# Nanobody design against an alpha/beta hydrolase

The target is an alpha/beta hydrolase from Brevundimonas.

Target sequence: MSETFIQSTPHGDVTLEFDDDEQVIVWSPAGVKVGELTHREVDEDEPMVRLITHIFLEGEGGRYQGAGVMKRALVELQAYGYRMLCRPDDGISRDDGSHLTQDAPRFFARMESRGLVGRFG

Starting nanobody, numbered sequentially along its chain: QVQLQESGGGLVQAGGSLRLSCAASGSLSSNSIRGWYRQAPGKQRELVAAIKGFGGTKYANSVKGRFTISRDNAANTVYLQMNSLKPEDTAVYYCNVRRYLNVFGADDYWGQGTQVTVSS

Modelled complex:
């Protein structure tokens, strides 16, 4: 029902938990939620094509940022058959629930250049 | 290359059951998505059920509670158990295996289809 992966960081190993509920949860070494990536389907007939709706890694003061945690999330999603899409960050909330902050655009540009994410819309 | 062969279709009375099978020739990787689609005359092909990348299932709303998708990885086979069948379930049912290689492409394999006809 879920899969877990360990990602090393300078502040200890975090656990990425993938489940069937359209999210990746990041757990600190102490078992506290410190981040997530959420996504939703965009076409009922293509359930593995997903729009990223929320991404953050701010828990415990953001100490786990910069260690490749969210890149690892995208790598594993792609390895398990998902095609991940994102919207451009324009600061506008949309009716479909998608919203990316200014903190995300550089990350998604790097992930797009690696073939780990595509553009929606 | 993967080739898919559906079986188990046929004529059944409303309220009855059928079990569809989809046998794959060749190895299926863990990132291969397995699904059943159907197409009734004059309608577009629609997803019926799929097994997602982490093992979760997706069902069309019209079949929830009546249909169950499952797989047997040792036999390279995917099943669709269809209970409480209704005339509106009449269609050609297609097995699909799909793998997104990256954001630009996918391997996509279809069976030839098996007819399911539900009489009132």
């Amino acid at each position: 029902m879920s899969e877990t992966f360990i990602q090393s960081t300078p502040h200890g190993d975090v656990t990425l938990e993938f489940d069937d509920d359209e999210q990746v949860i990041v757990w600190s070494p102490a078992g506290v939620k410190v981040g997530e990536l959420t996504h939703r389907e965009v076409d009922e007939d293509e359930p593995m094509v997903r729009l990223i709706t929320h991404i953050f890694l701010e828990g415990e003061g953001g100490r786990y940022q910069g260690a490749g945690v969210m890149k690892r999330a995208l790598v594993e999603l792609q390895a398990y058959g998902y095609r991940m899409l994102c919207r451009p960050d324009d600061g506008i909330s949309r009716d479909d629930g998608s919203h990316l902050t200014q903190d995300a655009p550089r990350f998604f540009a790097r992930m797009e250049s690696r073939g780990l994410v595509g553009r929606f819309g | 290359q993967v080739q898919l062969q559906e079986s188990g279709g046929g004529l059944v009375q409303a309220g009855g059951s059928l079990r569809l099978s989809c046998a794959a020739s060749g190895s299926l990787s863990s990132n291969s998505i397995r699904g059943w689609y159907r197409q009734a005359p004059g309608k577009q092909r629609e997803l019926v059920a799929a097994i997602k990348g982490f093992g979760g299932t997706k069902y069309a709303n019209s079949v929830k509670g009546r249909f169950t998708i499952s797989r047997d990885n040792a036999a390279n086979t995917v099943y669709l158990q269809m209970n409480s069948l209704k005339p509106e379930d009449t269609a050609v049912y297609y097995c699909n295996v799909r793998r997104y290689l990256n954001v630009f492409g996918a391997d996509d394999y279809w069976g030839q289809g098996t007819q399911v006809t539900v009489s009132s």

All structures and binding outcomes here are computed predictions, not measurements.

## CDR1 and CDR3

What happens when the binder takes S32→G in CDR1 and Y100→W in CDR3?

Prediction: A predicted gain, and this design becomes the baseline. Binder Y100 rests against target R83, whereas W100 also reaches target V49, G81 and Y82 and makes a backbone hydrogen bond with G81. Binder V103 also gains contact with target R83. Position 32 has no stable contact before or after. The larger ring plausibly covers this surface better, but neither change is tested alone.

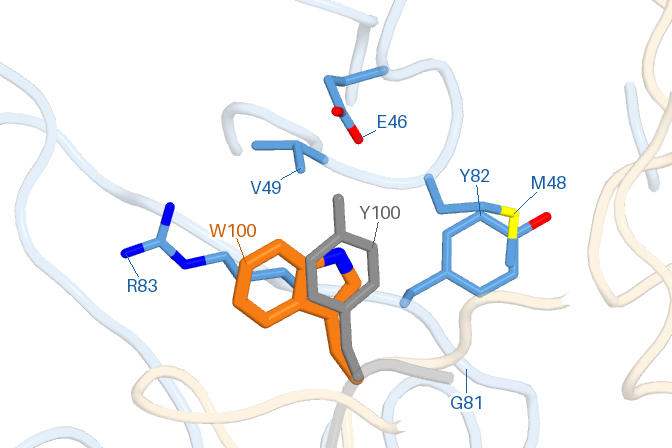
Y100→W, with the old side chain gray, the new one orange, and target E46, M48, V49, G81, Y82 and R83 blue. Only one of the repeated predictions is pictured each time, with dashes for its possible hydrogen bonds; a bond that most other predictions lack is treated as absent in the text.

## CDR2

How does the binder fare with F54→P and K58→H together?

Prediction: Predicted affinity is much lower, so the baseline stays. Binder F54 lies against target E3, F18, Y80 and Y82; proline loses E3 and Y82 while picking up S2 and D19. At binder position 58, histidine gives up lysine's salt bridge to target E41 and contact with target E44. Losing the aromatic ring, the charge or both could be responsible.

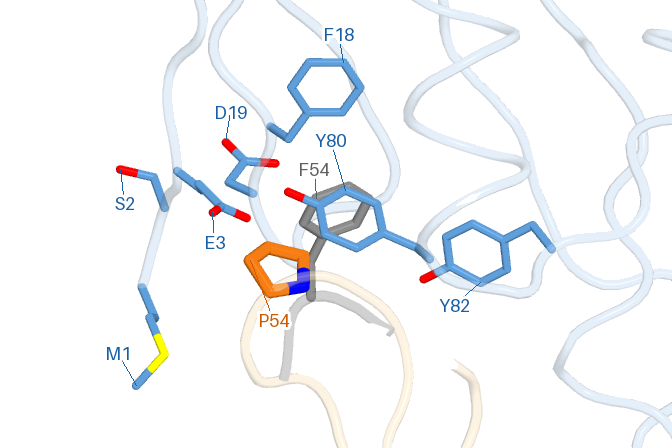
F54→P among target residues including E3, F18, Y80 and Y82.

What does G53→R do to the binder?

Prediction: It brings a large predicted loss and is dropped. Binder G53 only grazes target M48, Y80 and Y82. The arginine design cannot be placed reliably on the target, so contacts offer no explanation. One inference is that this spot has little room for a side chain.

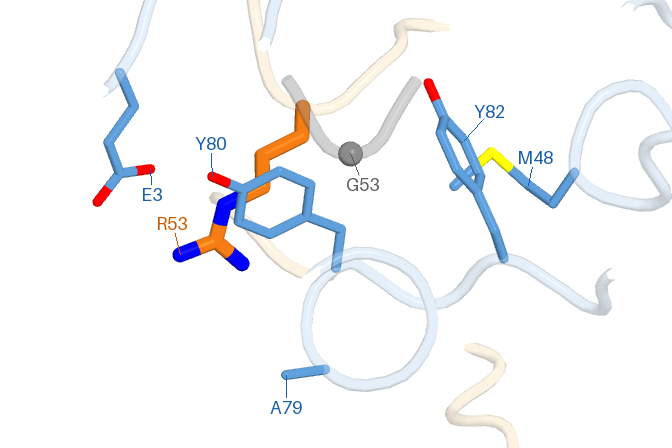
G53→R with target E3, M48, A79, Y80 and Y82.

What about K52→L, one position earlier in the binder?

Prediction: Predicted affinity is higher, and L52 joins the baseline. Lysine touches target P47 and M48 but holds its positive charge near target R50. Leucine keeps both contacts and adds target D20, probably suiting the nonpolar proline and methionine while removing the repulsion. Elsewhere, binder F54 gains target D19 and binder V103 stops packing against target R83.

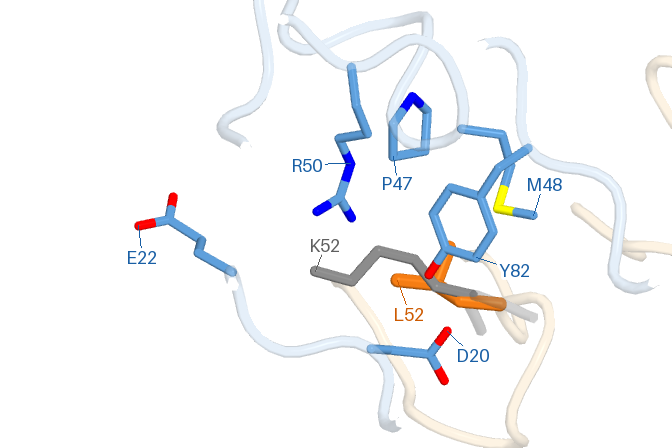
K52→L beside target residues including D20, P47, M48 and R50.

How does the binder respond to F54→L?

Prediction: The result is a predicted loss, and F54 stays. Leucine still meets target E3, F18, D20, Y80 and Y82, but loses D19, L77 and the backbone hydrogen bond to D20. The backbone of binder G53 also lets go of target D20. The smaller side chain seems to fill this partly aromatic patch less fully.

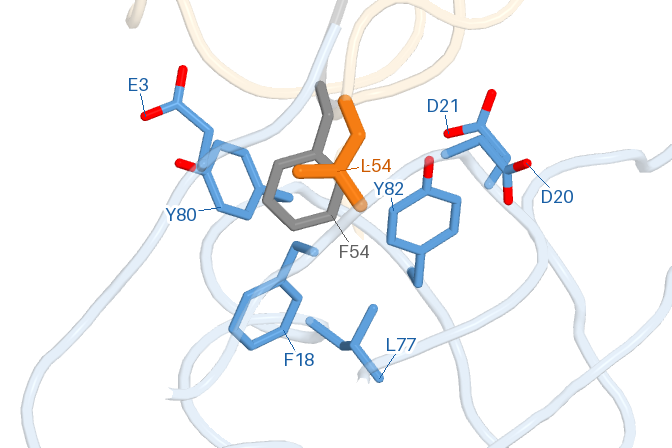
F54→L with target residues including F18, D20, L77, Y80 and Y82.

What follows from G56→K in the binder?

Prediction: Predicted affinity is lower, leaving the baseline as it is. The glycine backbone hydrogen-bonds to target D20, while lysine finds no lasting partner despite that nearby acid. Binder L52 and G53 also lose their contacts with target D20. Glycine may permit a loop shape that lysine disfavors.

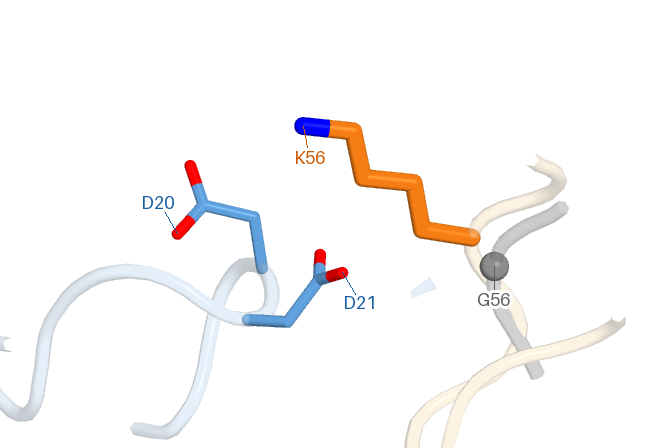
G56→K near target D20 and D21.

With L52 in the binder, what does G53→R do?

Prediction: The predicted loss is large, and glycine is retained. In this baseline, the backbone of binder G53 hydrogen-bonds to target D20. No trustworthy arrangement emerges with arginine, so there are no new contacts to compare.

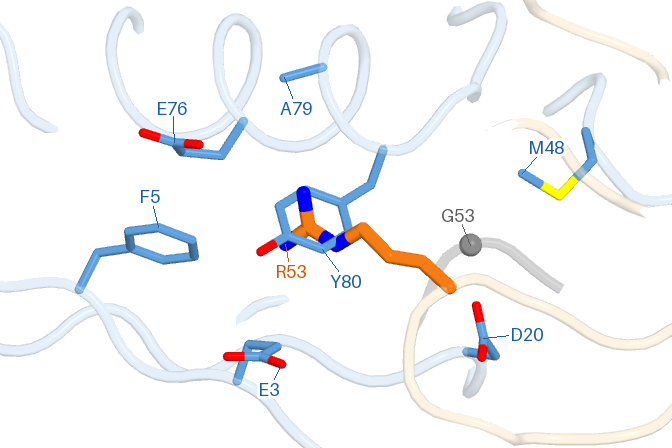
G53→R laid onto the baseline pose, with target residues including D20, M48, E76 and Y80.

What is the effect of the binder change K58→H alone?

Prediction: This design shows a predicted loss, so K58 stays. Histidine hydrogen-bonds to target E41 and the backbone of target E44, and still touches target P47, but lysine's salt bridge to E41 is gone. Binder L52 and G53 also lose target D20. Hydrogen bonds from a shorter, mostly neutral side chain apparently do not replace the charge pair.

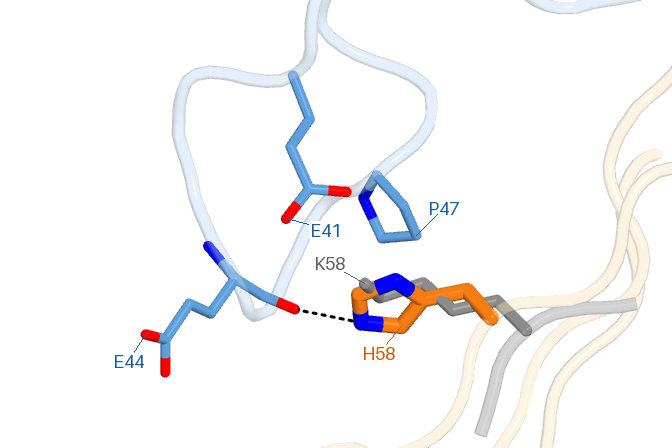
K58→H with target E41, E44 and P47.

## CDR1

How does N31→F affect the binder?

Prediction: It lowers predicted affinity and is not kept. Binder N31 just brushes target Y80, and phenylalanine makes no stable target contact at all. So small a difference in contacts does not explain the loss.

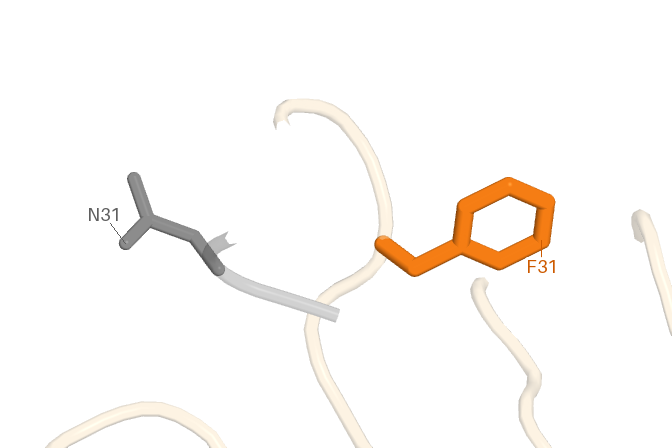
N31→F, with the old binder laid onto the new pose and no target residue close enough to draw.

## Nonpolar side chains of CDR2

What happens with L52→F in the binder?

Prediction: Predicted affinity is much lower, and L52 remains. Leucine sits against target D20, P47 and M48, while the phenylalanine design has no dependable placement. Taken with the lysine result, this suggests a site that suits a nonpolar side chain but not a bulky, rigid ring.

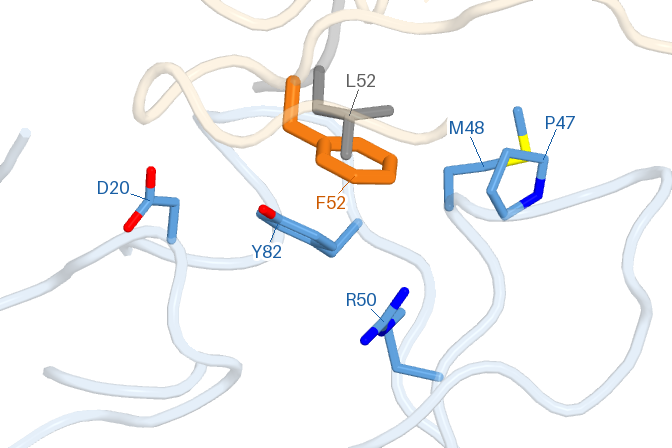
L52→F with target D20, P47, M48, R50 and Y82.

What does adding a hydroxyl to the binder through F54→Y do?

Prediction: A predicted loss, so the baseline keeps F54. Tyrosine preserves every contact of phenylalanine and adds a hydrogen bond to the backbone of target E76. The contacts therefore do not account for the result. Possibly, removing water from the hydroxyl costs more than the new bond returns.

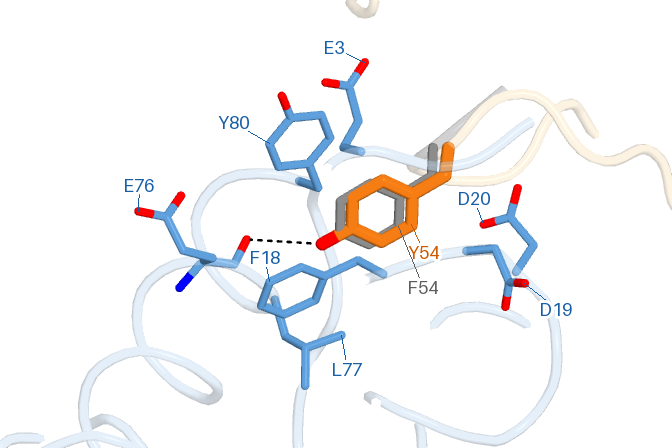
F54→Y among target residues including F18, D20, E76, L77 and Y80.

## Where CDR1 meets CDR2

How does the binder fare with I33→S?

Prediction: The change gives a predicted gain and enters the baseline. Both side chains touch target M48, so the differences lie elsewhere. Binder N31 now hydrogen-bonds to the backbone of target A79, binder G32 pairs backbone to backbone with target Y80, and the binder G53 backbone switches its bond from target D20 to Y82. Binder K58 loses packing against target E41 but keeps the salt bridge. The smaller serine may let the loops settle closer to the target.

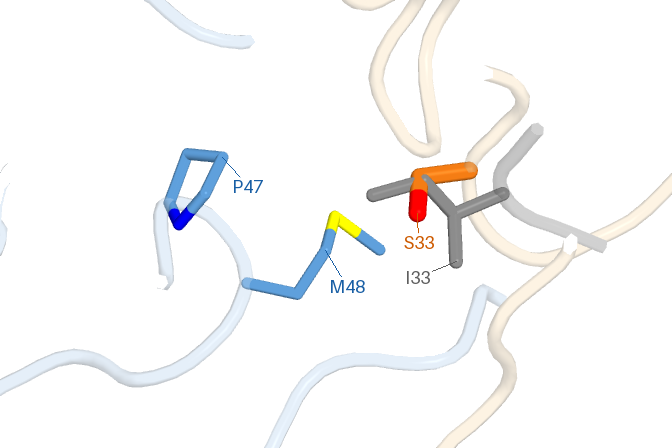
I33→S beside target P47 and M48.

## The loops facing target Q78 to Y82

What comes of pairing G53→D with L101→P in the binder?

Prediction: Predicted affinity is far lower, and neither change is kept. In the baseline, binder G53 bonds through its backbone to target Y82, and binder L101 in CDR3 lightly touches target Q78. The new design's placement is too uncertain to read contacts from, and the effects of the two changes cannot be separated.

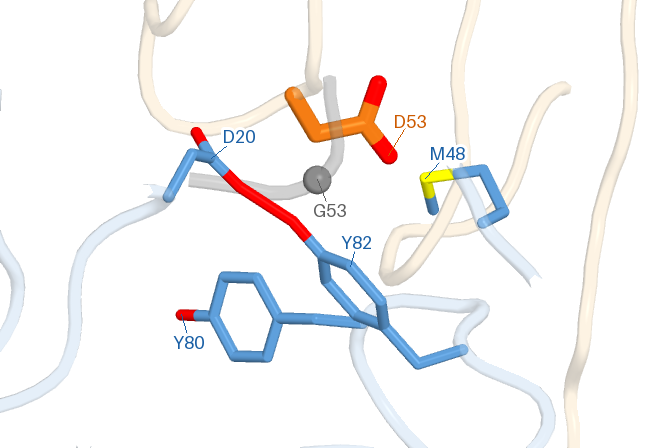
G53→D laid onto the baseline pose, with target D20, M48, Y80 and Y82.

What if the binder combines N31→F and G53→R?

Prediction: A large predicted loss leaves the baseline in place. Binder F31 lacks asparagine's hydrogen bond to target A79 and its contact with target Y80. Binder R53 lies against target Y80 and makes a backbone bond there, replacing glycine's bond to Y82. The binder shifts, and its G32, S33 and Y37 lose their contacts with target Y80, M48 and D45, respectively. Either change could contribute.

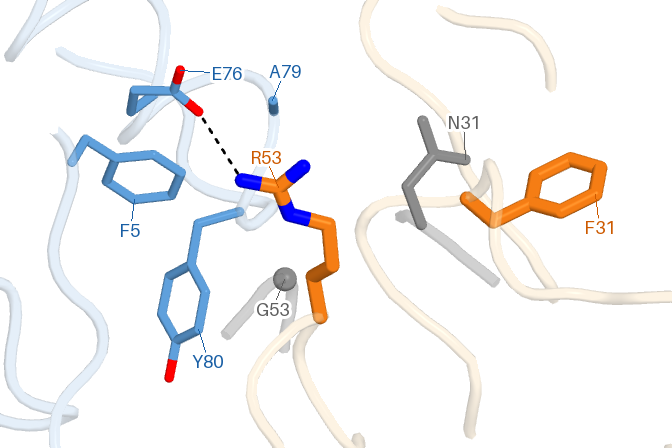
G53→R and N31→F, with the old binder laid onto the new pose, near target F5, E76, A79 and Y80.

With S33 in the binder, what does G53→R do alone?

Prediction: Predicted affinity is again much lower, and G53 stays. Arginine trades glycine's bond to target Y82 for a salt bridge with target E76, contacts with A79 and Y80, and a backbone bond to Y80. But the binder shifts: its N31 loses the bond to target A79, its G32 moves from target Y80 to A79, and its S33 leaves target M48. Making room for arginine seems to cost more than its contacts repay.

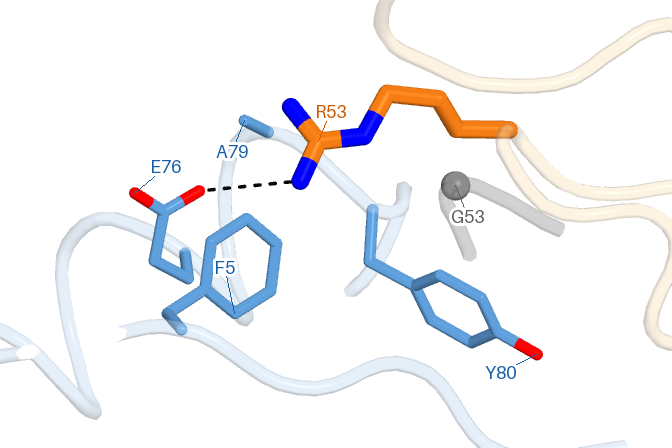
G53→R, with the old binder laid onto the new pose, near target F5, E76, A79 and Y80.

## The whole interface

The best design carries S32→G, I33→S, K52→L and Y100→W. Its predicted affinity is much higher than that of the starting nanobody, and its interface is modelled with confidence.

Final sequence: QVQLQESGGGLVQAGGSLRLSCAASGSLSSNGSRGWYRQAPGKQRELVAAILGFGGTKYANSVKGRFTISRDNAANTVYLQMNSLKPEDTAVYYCNVRRWLNVFGADDYWGQGTQVTVSS

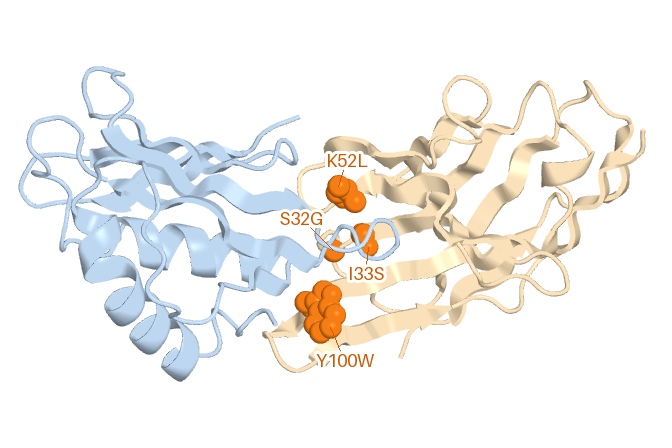
The final complex, with the target pale blue, the binder pale orange, and side chains that differ from the start as orange spheres.

The predictions favor a binder whose CDR2 fits closely. That means phenylalanine at position 54 against target F18, L77, Y80 and Y82, a medium-sized nonpolar leucine at 52 against target P47 and M48, and a positive lysine at 58 for target E41. Glycine is preferred at binder positions 53 and 56, whose backbones bond to target Y82 and D20.

In CDR1, they favor asparagine at 31 and a small serine at 33, with the loop bonding to the backbone of target A79 and Y80. In CDR3, the broad ring of binder W100 covers target V49, Y82 and R83, though its benefit is seen only together with G32. Binder Y37 and L47 meet target D45, binder R98 pairs with target E46, and binder V103 lies against target G115, V117 and G118; alternatives at these positions are untested.

The predictions disfavor arginine at binder position 53, lysine at 52 or 56, phenylalanine at 31 or 52, histidine at 58, and even close relatives of phenylalanine at 54. An added hydrogen bond or salt bridge does not by itself bring a predicted gain, and keeping the fit of the surrounding loops appears to matter more.